User: The target is translation initiation factor 5A from Thermofilum pendens: MSTRPEEAGNIKVGSFIVIDGEPCKVVEVEKSKTGKHGSAKARIVGIGFFDGGKRSIVVPTDARVEVPIIKKFTAQVVAFVGDNVQLMNLEDYSTFEIPMPQEEEIKSKLSEGVEVEVWEVMGRHKIMRVRA

The starting design is a 70-residue minibinder: SIDEQIAEVDRRADAVNDVFQPIIKAYVRAIDAAGGNSPELQAELYGVLYVHSIIAGELDDEKEELEALQ

Structure prediction before any mutation:
Amino acid sequence: MSTRPEEAGNIKVGSFIVIDGEPCKVVEVEKSKTGKHGSAKARIVGIGFFDGGKRSIVVPTDARVEVPIIKKFTAQVVAFVGDNVQLMNLEDYSTFEIPMPQEEEIKSKLSEGVEVEVWEVMGRHKIMRVRA
Amino acid sequence: SIDEQIAEVDRRADAVNDVFQPIIKAYVRAIDAAGGNSPELQAELYGVLYVHSIIAGELDDEKEELEALQ
């Protein structure tokens, strides 16, 4: 399973949510009771984990939303292949490629043999930090 | 006890969120005040979220490890 269900009213700033099929880090949650009907709504704003894009939804607080399951491991940089970085998961020795990271503090530290912390989220991978 | 250790991790997570939440909120307000599109502020916010994710992720890992002992 790449995601799990969660009640929208339980989503907090700093956690993760899927919005429009993209994993997002939550930056704002605004809860309100709308109108004379007494319905509770949550407006949730997130920043895309992979693309940095701002997304939002408004849903009832008792609605089910999806939360991404995050897998974390250490990988080693094997090669640079075109615009991609080839990595090897050090736990199971599988290999995979990702686009070259855009974050300068990551990009500037990557070279063959360097170890990195990787998060796998909904089948996609991101380097979170460089070790050495 | 395991329950006490879990409670301590939760308190640390709350403290981290108390530090990051007002910073994140300030960036969101500043981006909104700029018309919803400020590449410089968006890049800064993305960096703040990056650091928060690392720190909060380590606490989540610690909590999961403790919960597995129960």

How does it sit?

Model: All structures and outcomes here are computed, with no affinity measurements behind them. The binder lays two helices against the target's strands. On helix 1, Ile24 and Val28 rest on target Val27. On helix 2, Leu49 nestles against target Lys25, Val27 and Ile47, while His52 and Ser53 hydrogen-bond to that lysine. Binder Tyr50 and Ile54 cover target Met128, and binder Glu58 and Asp61 pair with target Arg129 and Lys72, respectively.

User: With that as the parent sequence, what does swapping serine 53 to tryptophan do?

Model: Computed binding is about level, so the parent stays. The ring trades serine's hydrogen bond for wider packing, reaching target Phe16, Phe49 and Met128. Binder His52 also loses its bond to target Lys25, so gains and losses may cancel.

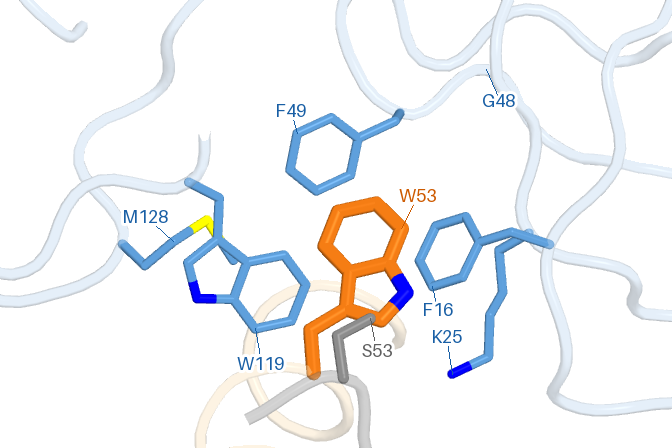
Serine 53 to tryptophan, old side chain gray and new orange, with target residues including Phe16, Lys25 and Trp119 in blue. Each close-up shows one of several predicted models, with close polar atoms joined by dashes; only those that persist from model to model count as bonds in the text.

User: And glutamate 58 to aspartate, on helix 2?

Model: This mutant is far superior by the score and becomes the parent sequence. The shorter acid keeps the salt bridge to target Arg129, despite lying near target Glu117. Binder Gln21 and Ile24 gain contacts with target Val13, suggesting that the helices settle differently.

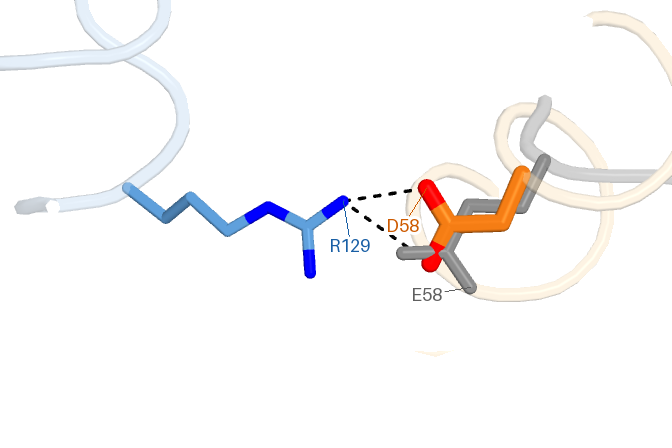
Glutamate 58 to aspartate, beside target Arg129.

User: Isoleucine 54 to leucine?

Model: Predicted binding hardly moves. Either isomer gives target Met128 a hydrophobic partner, and isoleucine stays.

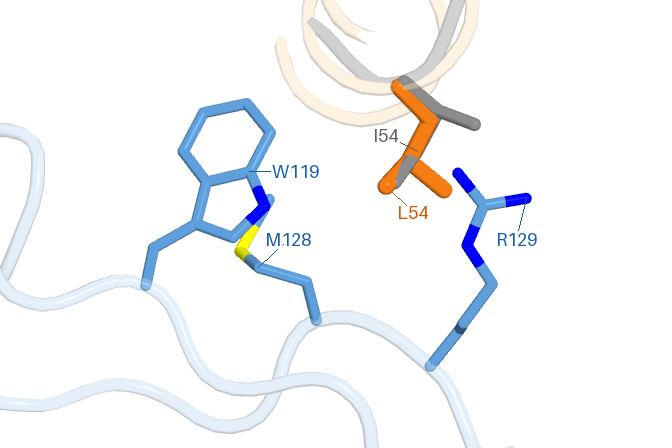
Isoleucine 54 to leucine, near target Trp119, Met128 and Arg129.

User: What about tyrosine 46 to glutamine, earlier in helix 2?

Model: It roughly ties with the parent and is not kept. Tyrosine hydrogen-bonds to target Glu103 and Lys126, whereas glutamine only grazes target Ile47, Gly48 and Gly52. Those bonds appear dispensable.

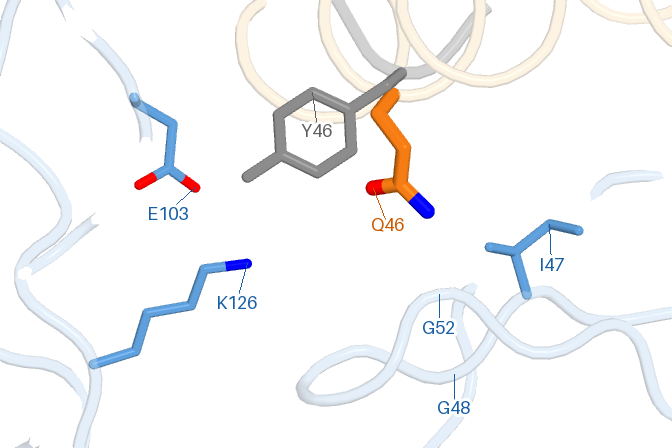
Tyrosine 46 to glutamine, with target Ile47, Glu103 and Lys126.

User: Isoleucine 24 to leucine, on helix 1?

Model: Computed binding holds steady, and the parent stands. Leucine keeps target Val27 but lets go of target Val13, while binder Leu45 picks up target Ile47, perhaps compensating.

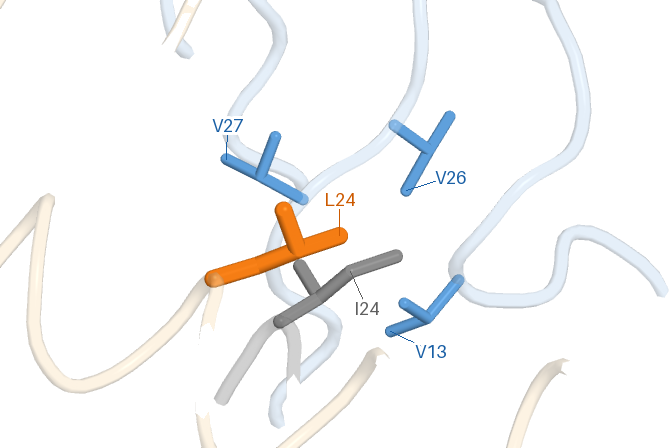
Isoleucine 24 to leucine, near target Val13 and Val27.

User: Serine 53 to glutamate?

Model: This is predicted to weaken binding greatly. A salt bridge replaces the hydrogen bond to target Lys25, but the acid also lies against target Phe16 and Trp119, and helix 1 loses contacts with target Val13. Shielding a charge from water among aromatic rings may cost more than the bridge returns.

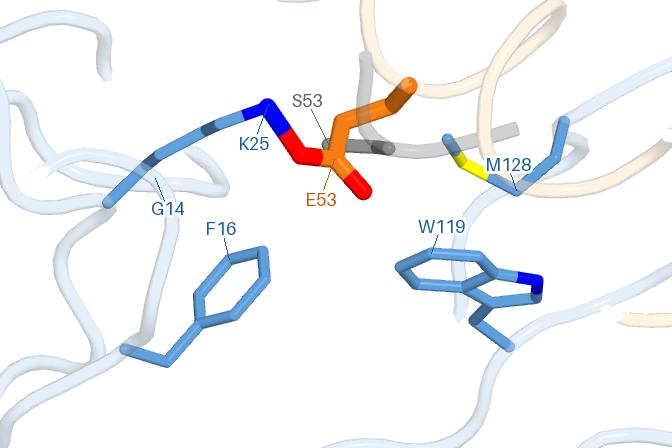
Serine 53 to glutamate, among target Phe16, Lys25 and Trp119.

User: What if the binder combines lysine 25 to methionine, tyrosine 50 to serine, histidine 52 to glutamine and isoleucine 54 to valine?

Model: The mutant is comparable by the score, and none is carried forward. Met25 on helix 1 meets target Glu28, and Ser50 leaves target Met128 to bond with target Lys126. Gln52 touches target Lys25 without histidine's hydrogen bond, while Val54 contacts target Met128 and Arg129. Their separate effects are unknown.

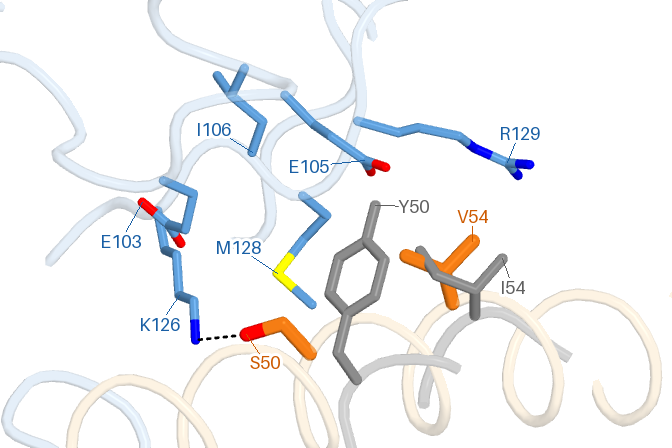
Tyrosine 50 to serine and isoleucine 54 to valine, with target Lys126, Met128 and Arg129.

User: Tyrosine 46 to leucine?

Model: Computed binding goes down. Leucine gives up the bonds to target Glu103 and Lys126 and merely brushes target Ile47 and Gly52. Glutamine loses those bonds without penalty, so they alone don't explain it.

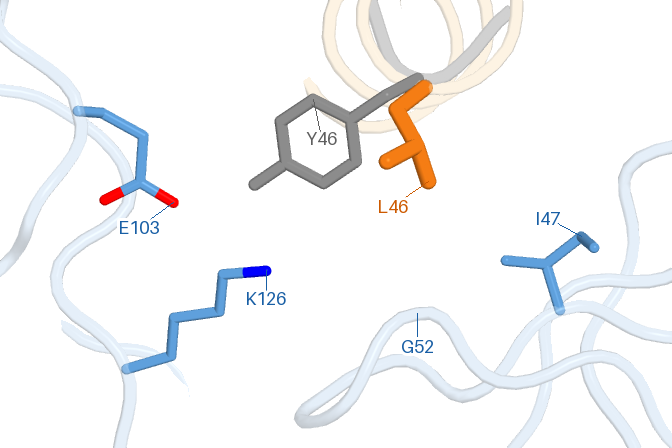
Tyrosine 46 to leucine, with target Ile47, Gly52, Glu103 and Lys126.

User: How about alanine 15 to glutamine, glutamine 21 to glutamate, tyrosine 50 to arginine and serine 53 to threonine together?

Model: Predicted binding is much the same, so the parent remains. On helix 1, Gln15 makes no lasting contact and Glu21 loses the backbone bond to target Val13. Arg50 pairs with target Glu103 and Glu105 but approaches target Lys126, whose positive charge may offset that. Thr53 preserves serine's contacts and adds target Met128.

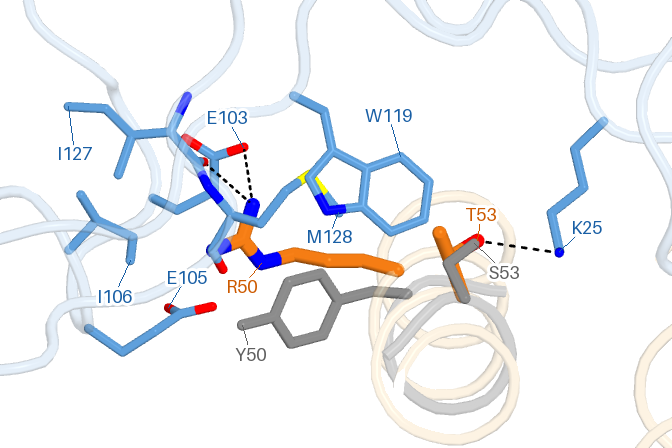
Tyrosine 50 to arginine and serine 53 to threonine, with target Lys25, Glu103, Glu105 and Met128.

User: Tyrosine 46 to histidine?

Model: By the score, it is far inferior. The smaller ring keeps target Glu103 but loses target Lys126, and helix 1 sheds contacts with target Val13. Tolerated mutants show similar losses, leaving the size of this drop unexplained.

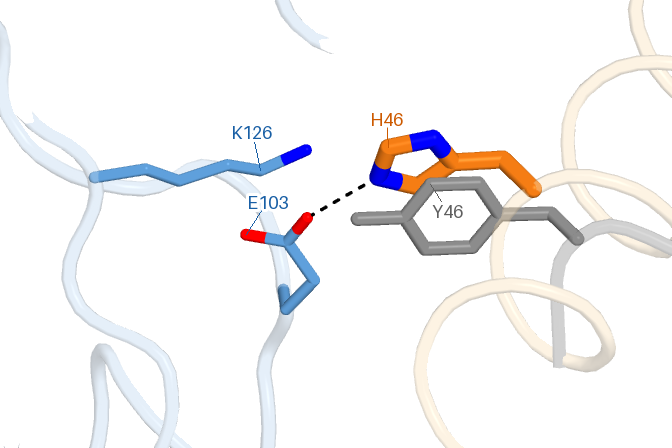
Tyrosine 46 to histidine, beside target Glu103 and Lys126.

User: Leucine 49 to phenylalanine?

Model: The swap is predicted to impair binding severely. Leucine fits against target Lys25, Val27 and Ile47 in the middle of the interface, whereas the mutant cannot be placed reliably. The rigid ring is plausibly too bulky there.

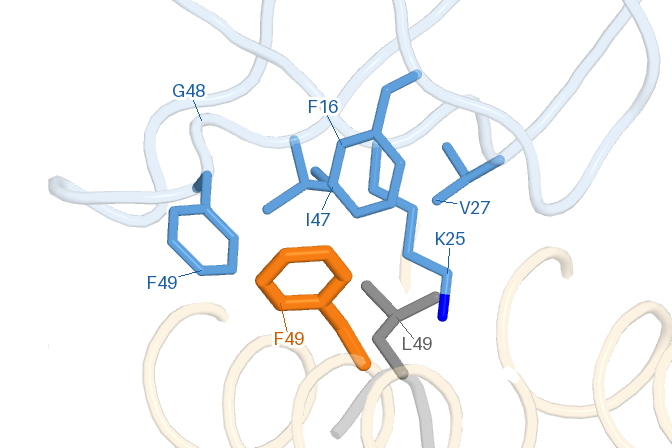
Leucine 49 to phenylalanine, with target Lys25, Val27 and Ile47.

User: Glycine 57 to aspartate, further along helix 2?

Model: This is predicted to weaken binding. Glycine's backbone hydrogen bond to target Lys72 gives way to a salt bridge, with packing against target Trp119. The acid also sits near target Glu117, and repulsion may outweigh the gains.

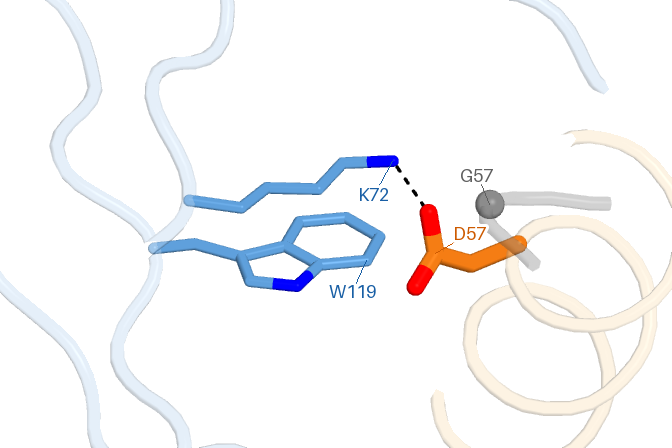
Glycine 57 to aspartate, beside target Lys72 and Trp119.

User: And glycine 57 to glutamate?

Model: Computed binding is essentially unchanged, and glycine stays. Glutamate makes both the backbone bond and a salt bridge with target Lys72, and touches target Ile70 and Trp119. Its extra length may keep the charge clear of target Glu117.

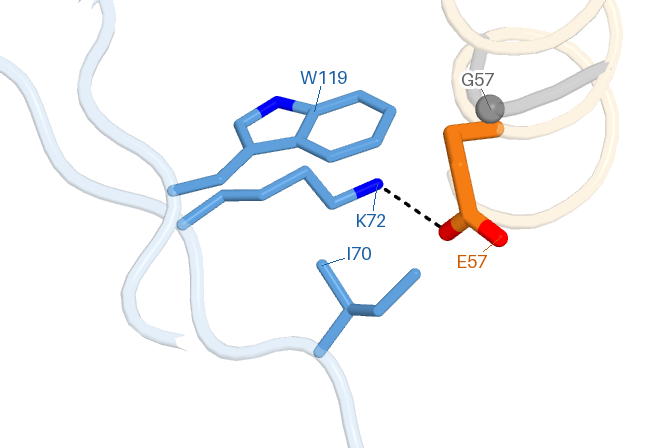
Glycine 57 to glutamate, with target Ile70, Lys72 and Trp119.

User: Aspartate 61 to threonine, a turn further on?

Model: Computed binding goes up, making this the parent sequence, with Asp58 retained. Threonine gives up the salt bridge to target Lys72 and scarcely reaches it. The contacts offer no clear reason for the gain.

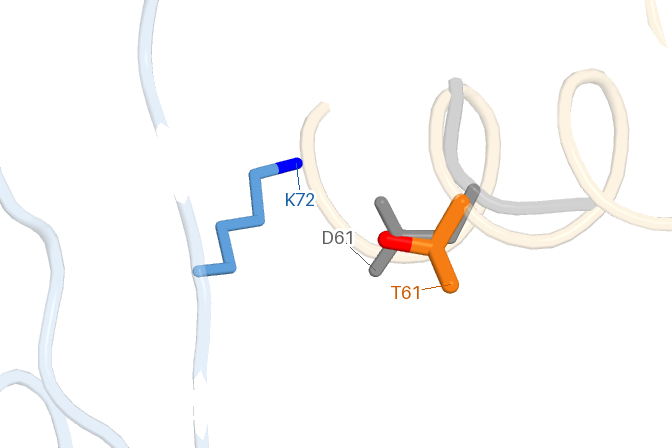
Aspartate 61 to threonine, near target Lys72.

User: How does tyrosine 46 to leucine fare in this parent?

Model: It is again inferior by the score. Here tyrosine bonds to target Lys126 and the backbone of target Phe49, while leucine makes only glancing contact with target Ile47 and Gly52. Its shape may suit this patch poorly.

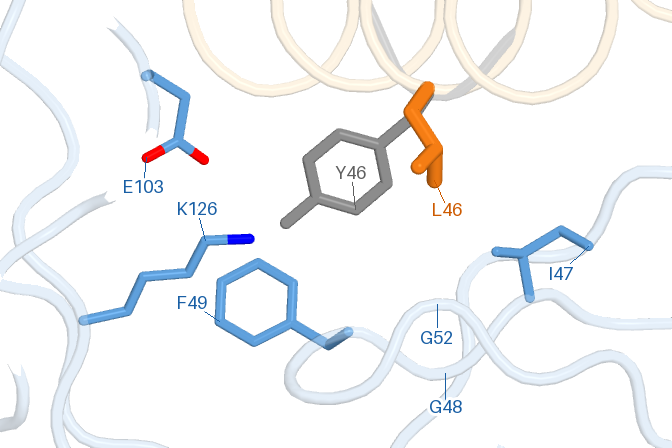
Tyrosine 46 to leucine, with target Ile47, Phe49, Gly52 and Lys126.

User: What of glutamine 42 to methionine, alanine 43 to serine, tyrosine 46 to isoleucine and isoleucine 54 to leucine, all on helix 2?

Model: Together they are predicted to improve binding, and all enter the parent sequence. Met42 lies against target Ile47, where glutamine has no stable contact, and Ile46 joins it, giving up tyrosine's hydrogen bonds. Ser43 has no steady partner, and Leu54 keeps target Met128 but not Arg129. Hydrophobic cover for target Ile47 may help, though no single swap can be credited.

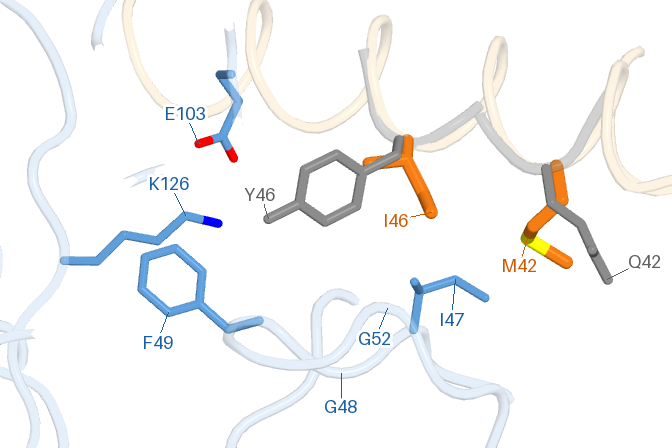
Tyrosine 46 to isoleucine and glutamine 42 to methionine, with target Ile47, Phe49 and Lys126.

User: Histidine 52 to glutamate?

Model: Computed binding goes down. Glutamate forms a salt bridge with target Lys25 but loses histidine's packing against that residue and target Gly14. The fit may matter more than the charge.

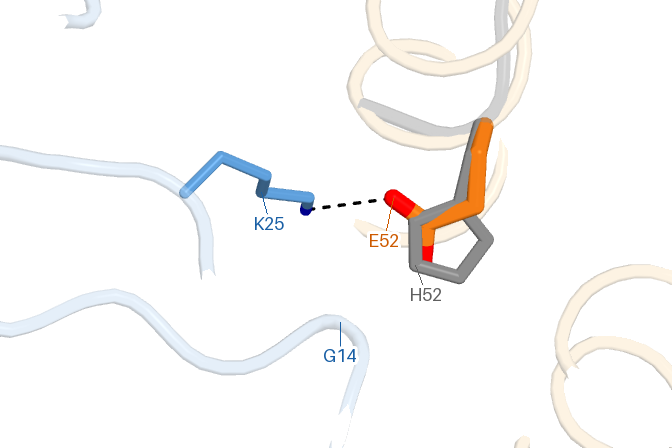
Histidine 52 to glutamate, beside target Gly14 and Lys25.

User: And serine 53 to tryptophan in this parent?

Model: Here it is predicted to impair binding sharply. The ring again spreads over target Phe16, Phe49, Trp119 and Met128, at the expense of serine's hydrogen bond. Binder His52 now loses both bonding and packing with target Lys25, and binder Ile46 leaves target Ile47. This parent may have less room to accommodate the bulk.

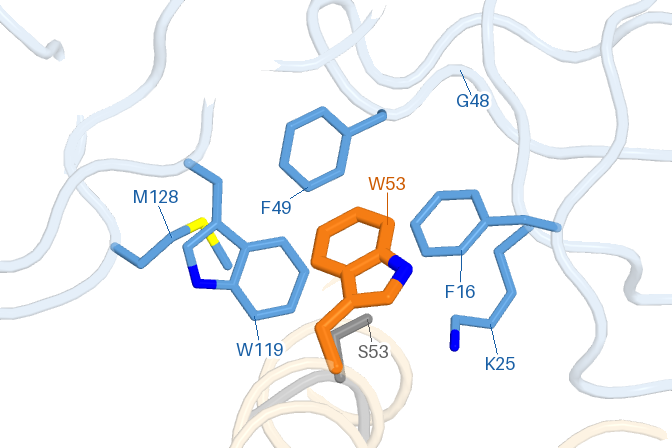
Serine 53 to tryptophan, among target Phe16, Lys25, Phe49 and Trp119.

User: Which design ranks highest overall?

Model: The one carrying Met42, Ser43, Ile46, Leu54, Asp58 and Thr61, which is far superior to the start by the score: SIDEQIAEVDRRADAVNDVFQPIIKAYVRAIDAAGGNSPELMSELIGVLYVHSLIAGDLDTEKEELEALQ

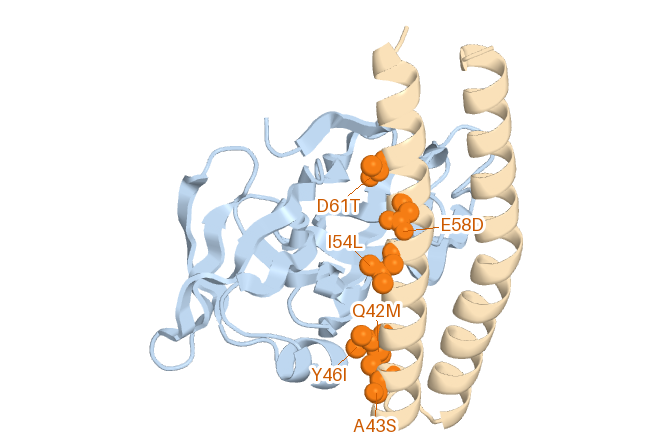
The final complex, target pale blue and binder pale orange, with side chains that differ from the start as orange spheres.

User: What does this target want from a binder?

Model: The predictions favor aliphatic side chains over target Val27 and Ile47: binder Leu49 in the middle, Ile24 and Val28 on one side, and Met42 and Ile46, supported only as part of a combination, on the other. They favor histidine at binder position 52 and a small hydroxyl at 53 for target Lys25, with leucine or isoleucine at 54 for target Met128. Further along the binder, they prefer the short Asp58 facing target Arg129 and neutral Thr61 near target Lys72.

They disfavor phenylalanine at binder position 49, leucine or histidine at 46, glutamate at 52 or 53, and aspartate at 57, while tryptophan at 53 is neutral at best. An added salt bridge is no guarantee of stronger predicted binding on this surface.